# Substitutions in a minibinder against a DUF4326 domain-containing protein

The target is a DUF4326 domain-containing protein, modelled with this sequence: MTAPQRIQRRRTKGWRMPEGAVYVGRPTRWGNPFALGSPSGLVREPAVDHPGHDWEYEGRISAAGMRHDYHHADGTFTVVNVRAMTAAESVECYRAYVSGGGWPIDWKPFSAPSLEEIRTKLRGRDLVCWCPLDQPCHADVLLELANGGDR

The starting binder is a helical miniprotein of 74 residues: GFELLFELFIERTEENRREVLRILREMLARAPERFRPRIQELIRLIEGAIRGDPEAAFKFYFRLRRLERAVAAQ

Here is the predicted structure of the unmutated complex.
């Protein structure tokens, strides 16, 4: 018996969902809200809220590769660069999201699946998403959490 | 240890998050000066998470992971 694996979903003719596997991409409850190439997949550099960190999640604007003035409450601003997040940065944001339980969007919070739900529904199952296998993917986080309960 | 803090935090209960707060206060009392500001910020963030601030909870994860990495580099 092999350990549960991440499987890349394909568009090729004849590709079929393996029996017992779970699709974990959007729009399922398992999906990664930090989508590469979307407004929810942006970071700002340097980090404003945490001096000494090189980047942080940018949820306020939708355009990458632009100089942006981050406005502070006291009327000053910090110049930041806004860029698309890497796959690794997206996965780190996903870990924070599932650990914290939510997505901090002012108008509509997303509710992350609980650790109990992840363990109950995903333990022992192969997980399917569109991400190439040579790239970090939120499914790796789900595999770890579902199958790693050491205690 | 850091493993226990993550385990308690991810369960998301107020009880477990108050235990995280208690552990962080103990860590603060014993921490080298260079880490005290980071532990103080973690305390502020977990208090926000307990009050139901999802942004504080999201940031707490990043700050705890960063502290773990900094301690491991010693």

The site on the target comprises a helix spanning E92 to G100, the loop that follows it, helical residues L115 and R119, and further loop residues at F34 and between D49 and Y57. All structures and binding changes are computed predictions rather than measurements. Each candidate is made from, and compared with, the best design so far, called the template.

## The target helix and adjoining loop

The first candidate is R12→Y/F58→M. Binder R12, in a loop, hydrogen-bonds to the backbone of target V98, A112 and P113. Binder F58, on helix 4, sits among target F34, Y57, C93, A96, Y97 and W103. In this mutant, predicted target binding is greatly diminished. The model cannot place the binder reliably, and the effects of the two substitutions cannot be separated.

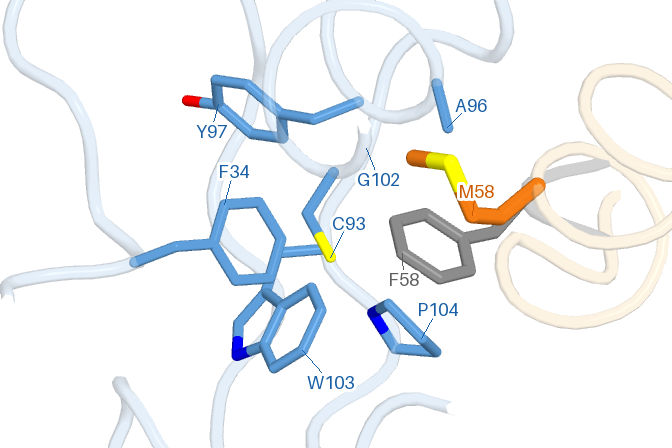
F58→M laid onto the template's pose, with the old side chain in gray, the new one in orange and target residues, including F34, Y97 and W103, in blue. Dashes in these pictures mark polar contacts in a single prediction; only those that persist from model to model count as bonds in the text.

F58→L changes only the binder residue in that largely aromatic target pocket. The predicted result is a large setback. No dependable pose emerges, suggesting that hydrophobicity alone cannot replace the broad, flat phenyl ring.

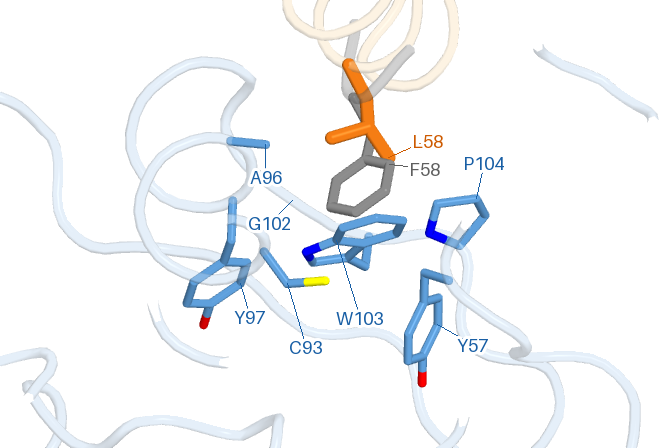
F58→L beside target Y57, C93, A96, Y97 and W103.

F58→Y adds a hydroxyl to the same ring, whose neighbors include target Y57 and C93. The computed binding call is a large loss. Tyrosine retains target F34, A96, Y97 and W103 and reaches P104, but loses Y57 and C93. The pocket probably accommodates the extra polar group poorly.

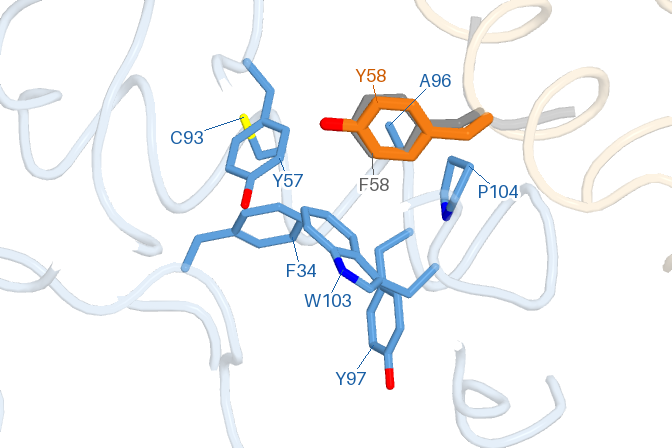
F58→Y among target F34, Y57, C93, W103 and P104.

F9→L/Y61→I replaces two binder aromatics: F9 on helix 1, which rests on target S99 and G100, and Y61 on helix 4, which covers target R95 and A96. Introducing the pair brings a steep decline in predicted binding. Binder L9 only grazes target S99, while I61 contacts target A96 and S99 but misses R95. Reduced coverage of the target helix is a plausible cause, though either substitution could be responsible.

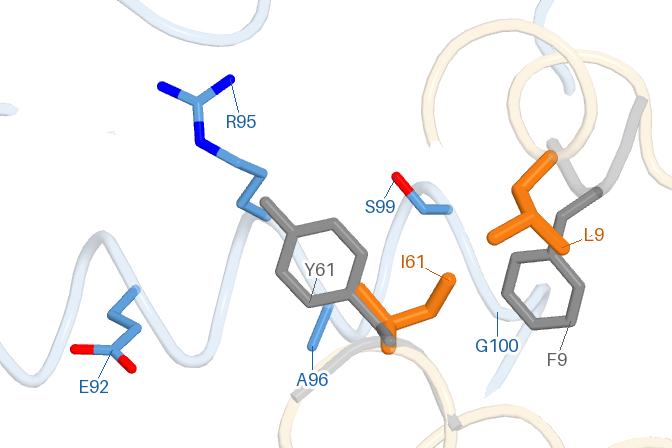
F9→L and Y61→I beside target R95, A96, S99 and G100.

R12→E reverses the charge of the binder residue that bonds to the target backbone at V98, A112 and P113. Taken on its own, it appears to disfavor modelled binding strongly. The binder's placement becomes uncertain. Glutamate cannot donate hydrogen bonds to backbone carbonyls as arginine does, which may explain the loss.

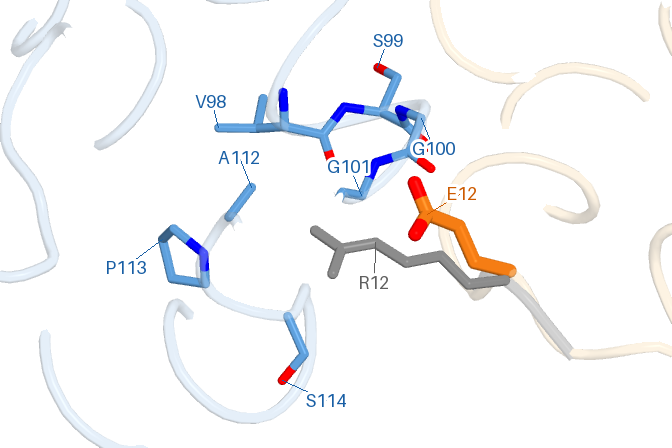
R12→E laid onto the template's pose, near target V98, A112 and P113.

P54→K alters a position on binder helix 4 that has no consistent target contact. It produces tighter predicted binding, and the candidate becomes the template. Binder K54 lies against target G101 and G102 and hydrogen-bonds to S111, while binder R66 gains a salt bridge with target D54. The long lysine side chain seems to engage a stretch of loop beyond proline's reach.

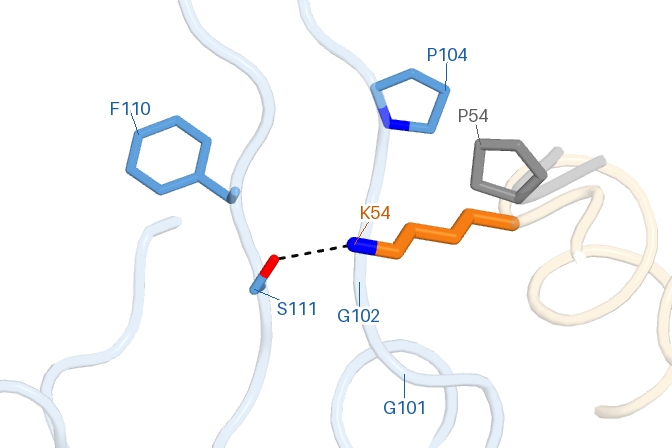
P54→K beside target G101, G102, F110 and S111.

E7→P/R12→K changes binder E7, a helix 1 residue with no regular target partner, along with the arginine bonded to the backbone of target V98, A112 and P113. The mutant's predicted binding is sharply diminished. Of those bonds, binder K12 keeps only the one to target V98, and P7 makes no lasting contact. Lysine may be unable to bridge several carbonyls, and proline may also disturb helix 1.

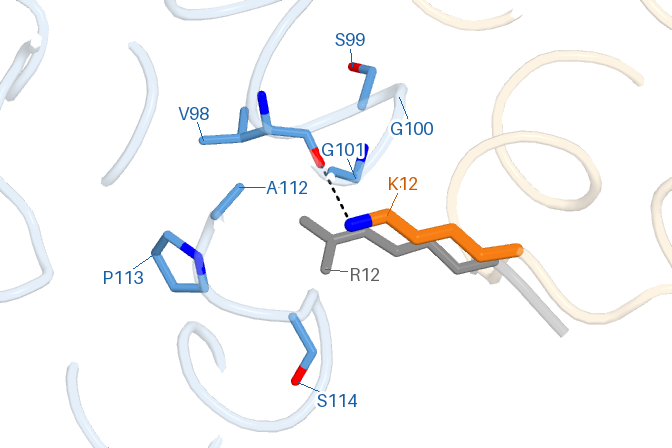
R12→K near target V98, G100, G101, A112 and P113.

## The surfaces around target W103, E92 and G100

E55→K/F62→L changes two residues of binder helix 4. E55 lies against target W103 and P104, and F62 against target W55, E92, C93 and A96. The predicted result is an improvement, and both substitutions join K54 in the template. Binder K55 forms a salt bridge with target D106, both K54 and K55 make backbone-to-backbone hydrogen bonds with target W103, and binder L62 retains target E92 and A96. Charge pairing and a smaller side chain may together seat the helix better, but neither is tested alone.

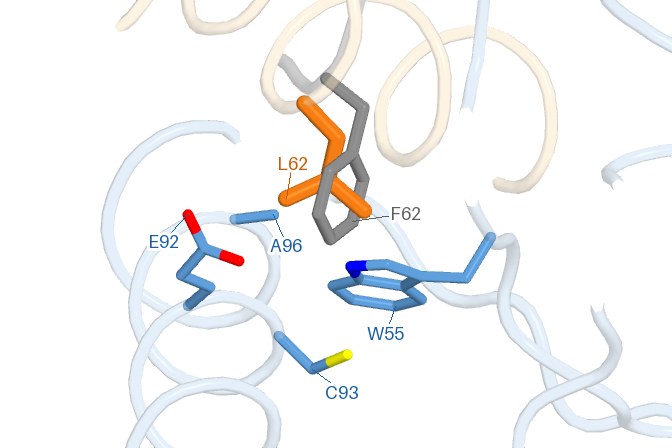
F62→L beside target W55, E92, C93 and A96.

R12→E recurs in this template, where binder R12 bonds to the backbone of target V98 and S99 and touches G100. Introducing it gives a decline in predicted binding. Glutamate keeps the contact with target G100 but makes neither hydrogen bond, again consistent with a need for a donor. Binder K54 also loses its backbone bond to target W103.

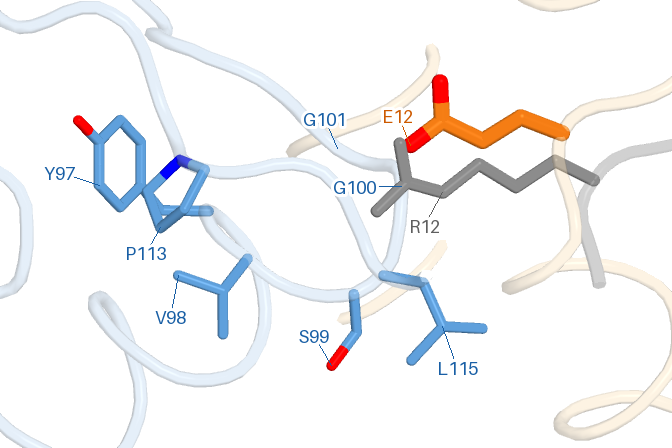
R12→E near target V98, S99 and G100.

K54→P/L62→F restores two starting residues. In the template, binder K54 bonds to the backbone of target W103 and leans on W103 and F110, while L62 touches target E92 and A96. The computed call is a large loss. Binder P54 keeps the backbone bond but lacks target F110, F62 regains target W55 and C93, and binder F58 loses target W103. Binder K55 is apparently insufficient by itself to sustain the gains.

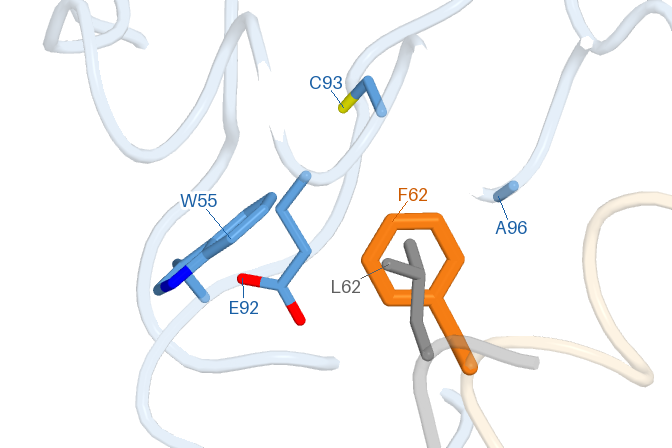
L62→F beside target W55, E92, C93 and A96.

L62→Y/R69→G changes two neighbors of target E92 on binder helix 4: L62 touches it and target A96, and R69 forms a salt bridge with it. Taken together, the substitutions appear to disfavor modelled binding strongly. The binder shifts, with Y62 reaching target H50 and bonding to the backbone of E92, while G69 has no stable contact. The bulkier ring, the missing salt bridge and glycine's low helix propensity could each contribute.

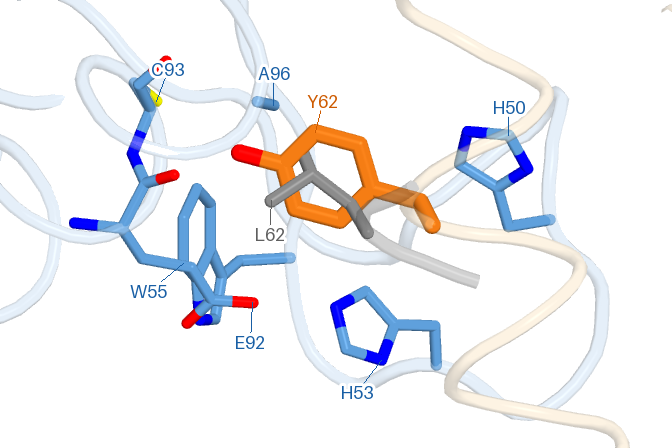
L62→Y near target H50, E92 and A96.

R12→M/R66→A removes two binder arginines. R12 bonds to the backbone of target V98 and S99, and R66, on helix 4, lies along target H53 and W55 and pairs with E92. The combination produces weaker predicted binding. Binder M12 simply rests on target S99, and A66 has no persistent contact. Lost polar interactions at either position could account for the decline.

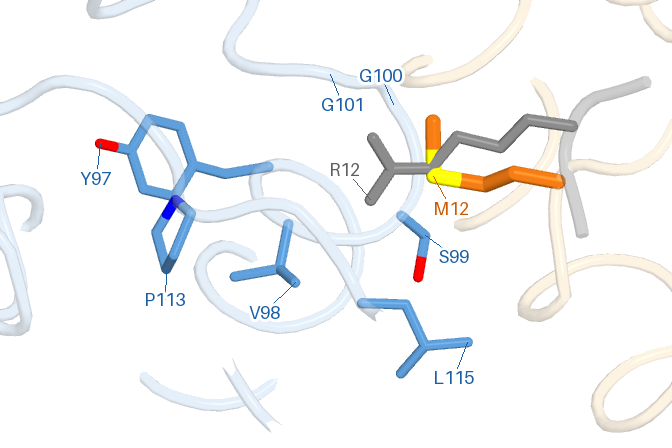
R12→M near target V98, S99 and G100.

K54→L/L62→S replaces the binder lysine beside target W103 and F110 and the leucine beside target E92 and A96. Predicted binding is greatly diminished in this mutant. The binder moves: L54 contacts target G101 and G102 without the backbone bond to W103, and S62 scarcely reaches target A96. Binder F58 also loses target G102 and P104, suggesting that one or both flanking positions help seat the ring.

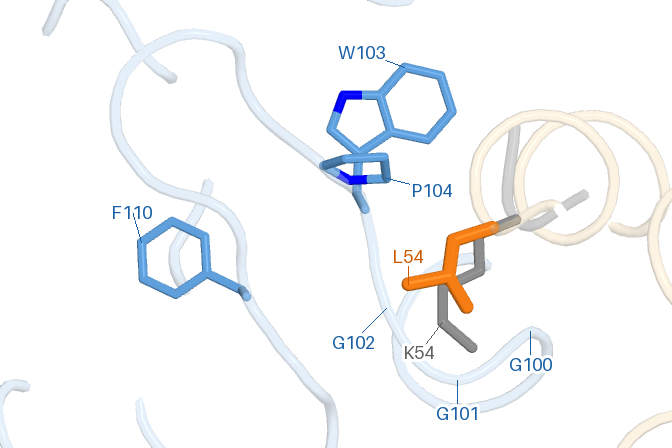
K54→L beside target G101, G102, W103 and F110.

## The aromatic pocket and its surroundings

F58→N puts a small amide in place of the binder ring, which now contacts target F34, Y57, C93, A96, G102, W103 and P104. The prediction amounts to a major setback. No reliable bound arrangement is found. Asparagine is probably too small and too polar for these surroundings.

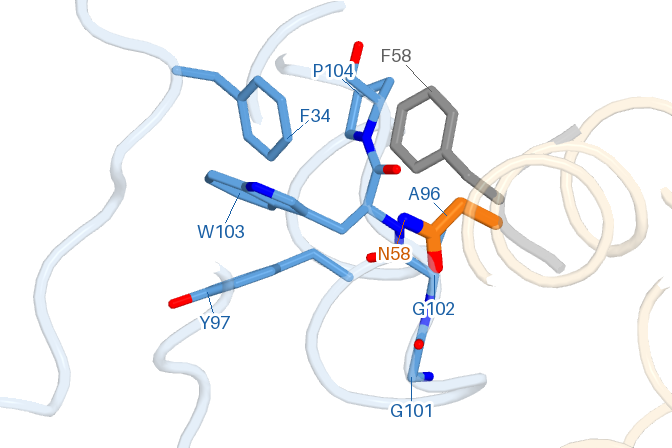
F58→N laid onto the template's pose, among target F34, A96, W103 and P104.

R17→L changes a residue on binder helix 2 whose only target contact is a hydrogen bond to the backbone of G100. The computed binding call is a large loss. Leucine makes no sustained contact, binder K54 loses its backbone bond to target W103, and binder F58 parts from target G102. The arginine may help align this glycine-rich stretch with helix 4.

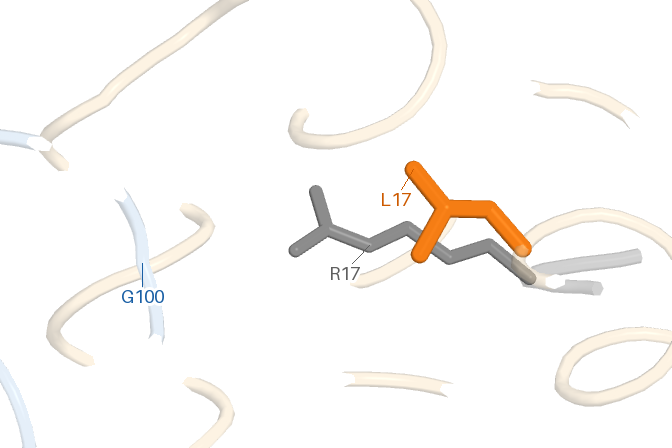
R17→L near target G100.

F58→S removes the binder ring from its place among target F34, Y57, W103 and their neighbors. Introducing serine brings a severe decline in predicted binding. The model settles on no trustworthy pose, plausibly because so short a side chain leaves the pocket unfilled.

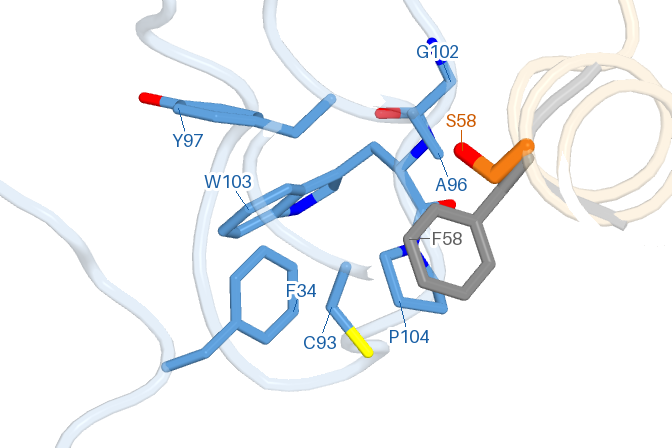
F58→S laid onto the template's pose, among target F34, C93, A96 and W103.

R66→V/R69→K replaces both binder arginines that pair with target E92, of which R66 also lies along target H53 and W55. Taken as a pair, the substitutions appear to disfavor modelled binding. Binder V66 contacts target H50, G52 and H53, while K69 finds no regular partner. Losing both salt bridges is the likely cause, and a positive charge at binder position 69 does not by itself preserve the pairing here.

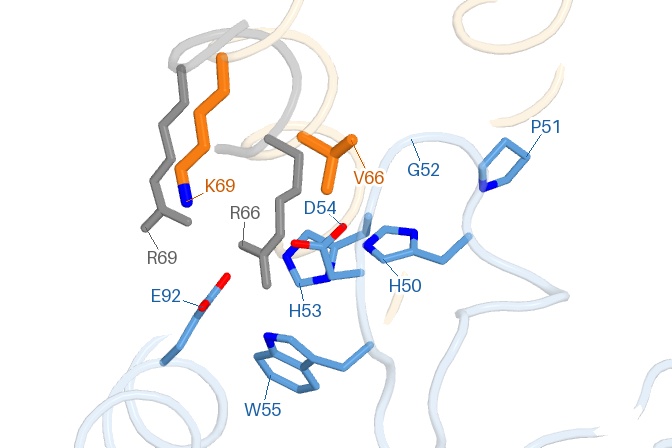
R66→V and R69→K near target H50, G52, H53, W55 and E92.

## The interface as a whole

The best design carries P54→K/E55→K/F62→L and is predicted to bind far better than the starting binder, with a confidently modelled interface.

Its sequence is: GFELLFELFIERTEENRREVLRILREMLARAPERFRPRIQELIRLIEGAIRGDKKAAFKFYLRLRRLERAVAAQ

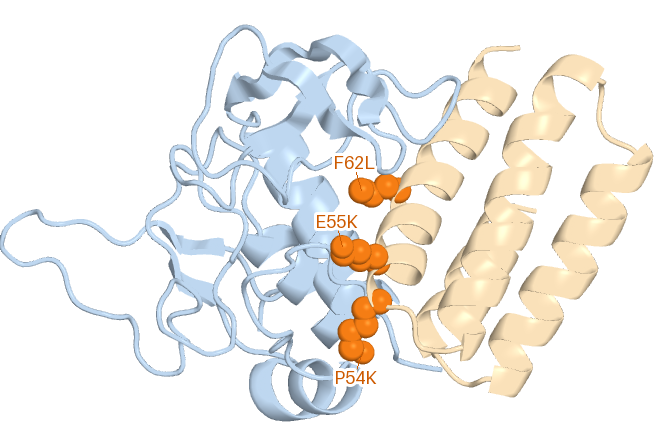
The final complex, with the target in pale blue, the binder in pale orange and the side chains from P54→K/E55→K/F62→L as orange spheres.

The predictions most clearly favor phenylalanine at binder position 58, in the pocket lined by target F34, Y57, C93, A96 and W103. Leucine, tyrosine, asparagine and serine each cause a large predicted loss. They also favor arginines at binder positions 12 and 17, which can donate hydrogen bonds to the target backbone from V98 to G100. An acidic residue at 12 and leucine at 17 are each disfavored on their own.

Along binder helix 4, the predictions favor lysine at 54, against target W103 and F110. Paired substitutions give less direct support for lysine at 55 opposite target D106, a medium-sized hydrophobic residue at 62, arginines at 66 and 69 facing target E92, and aromatics at 9 and 61 over the target helix. Modelled binding is best when a design keeps these features and avoids changing the pocket ring, removing the donors to the target backbone or leaving target E92 unpaired.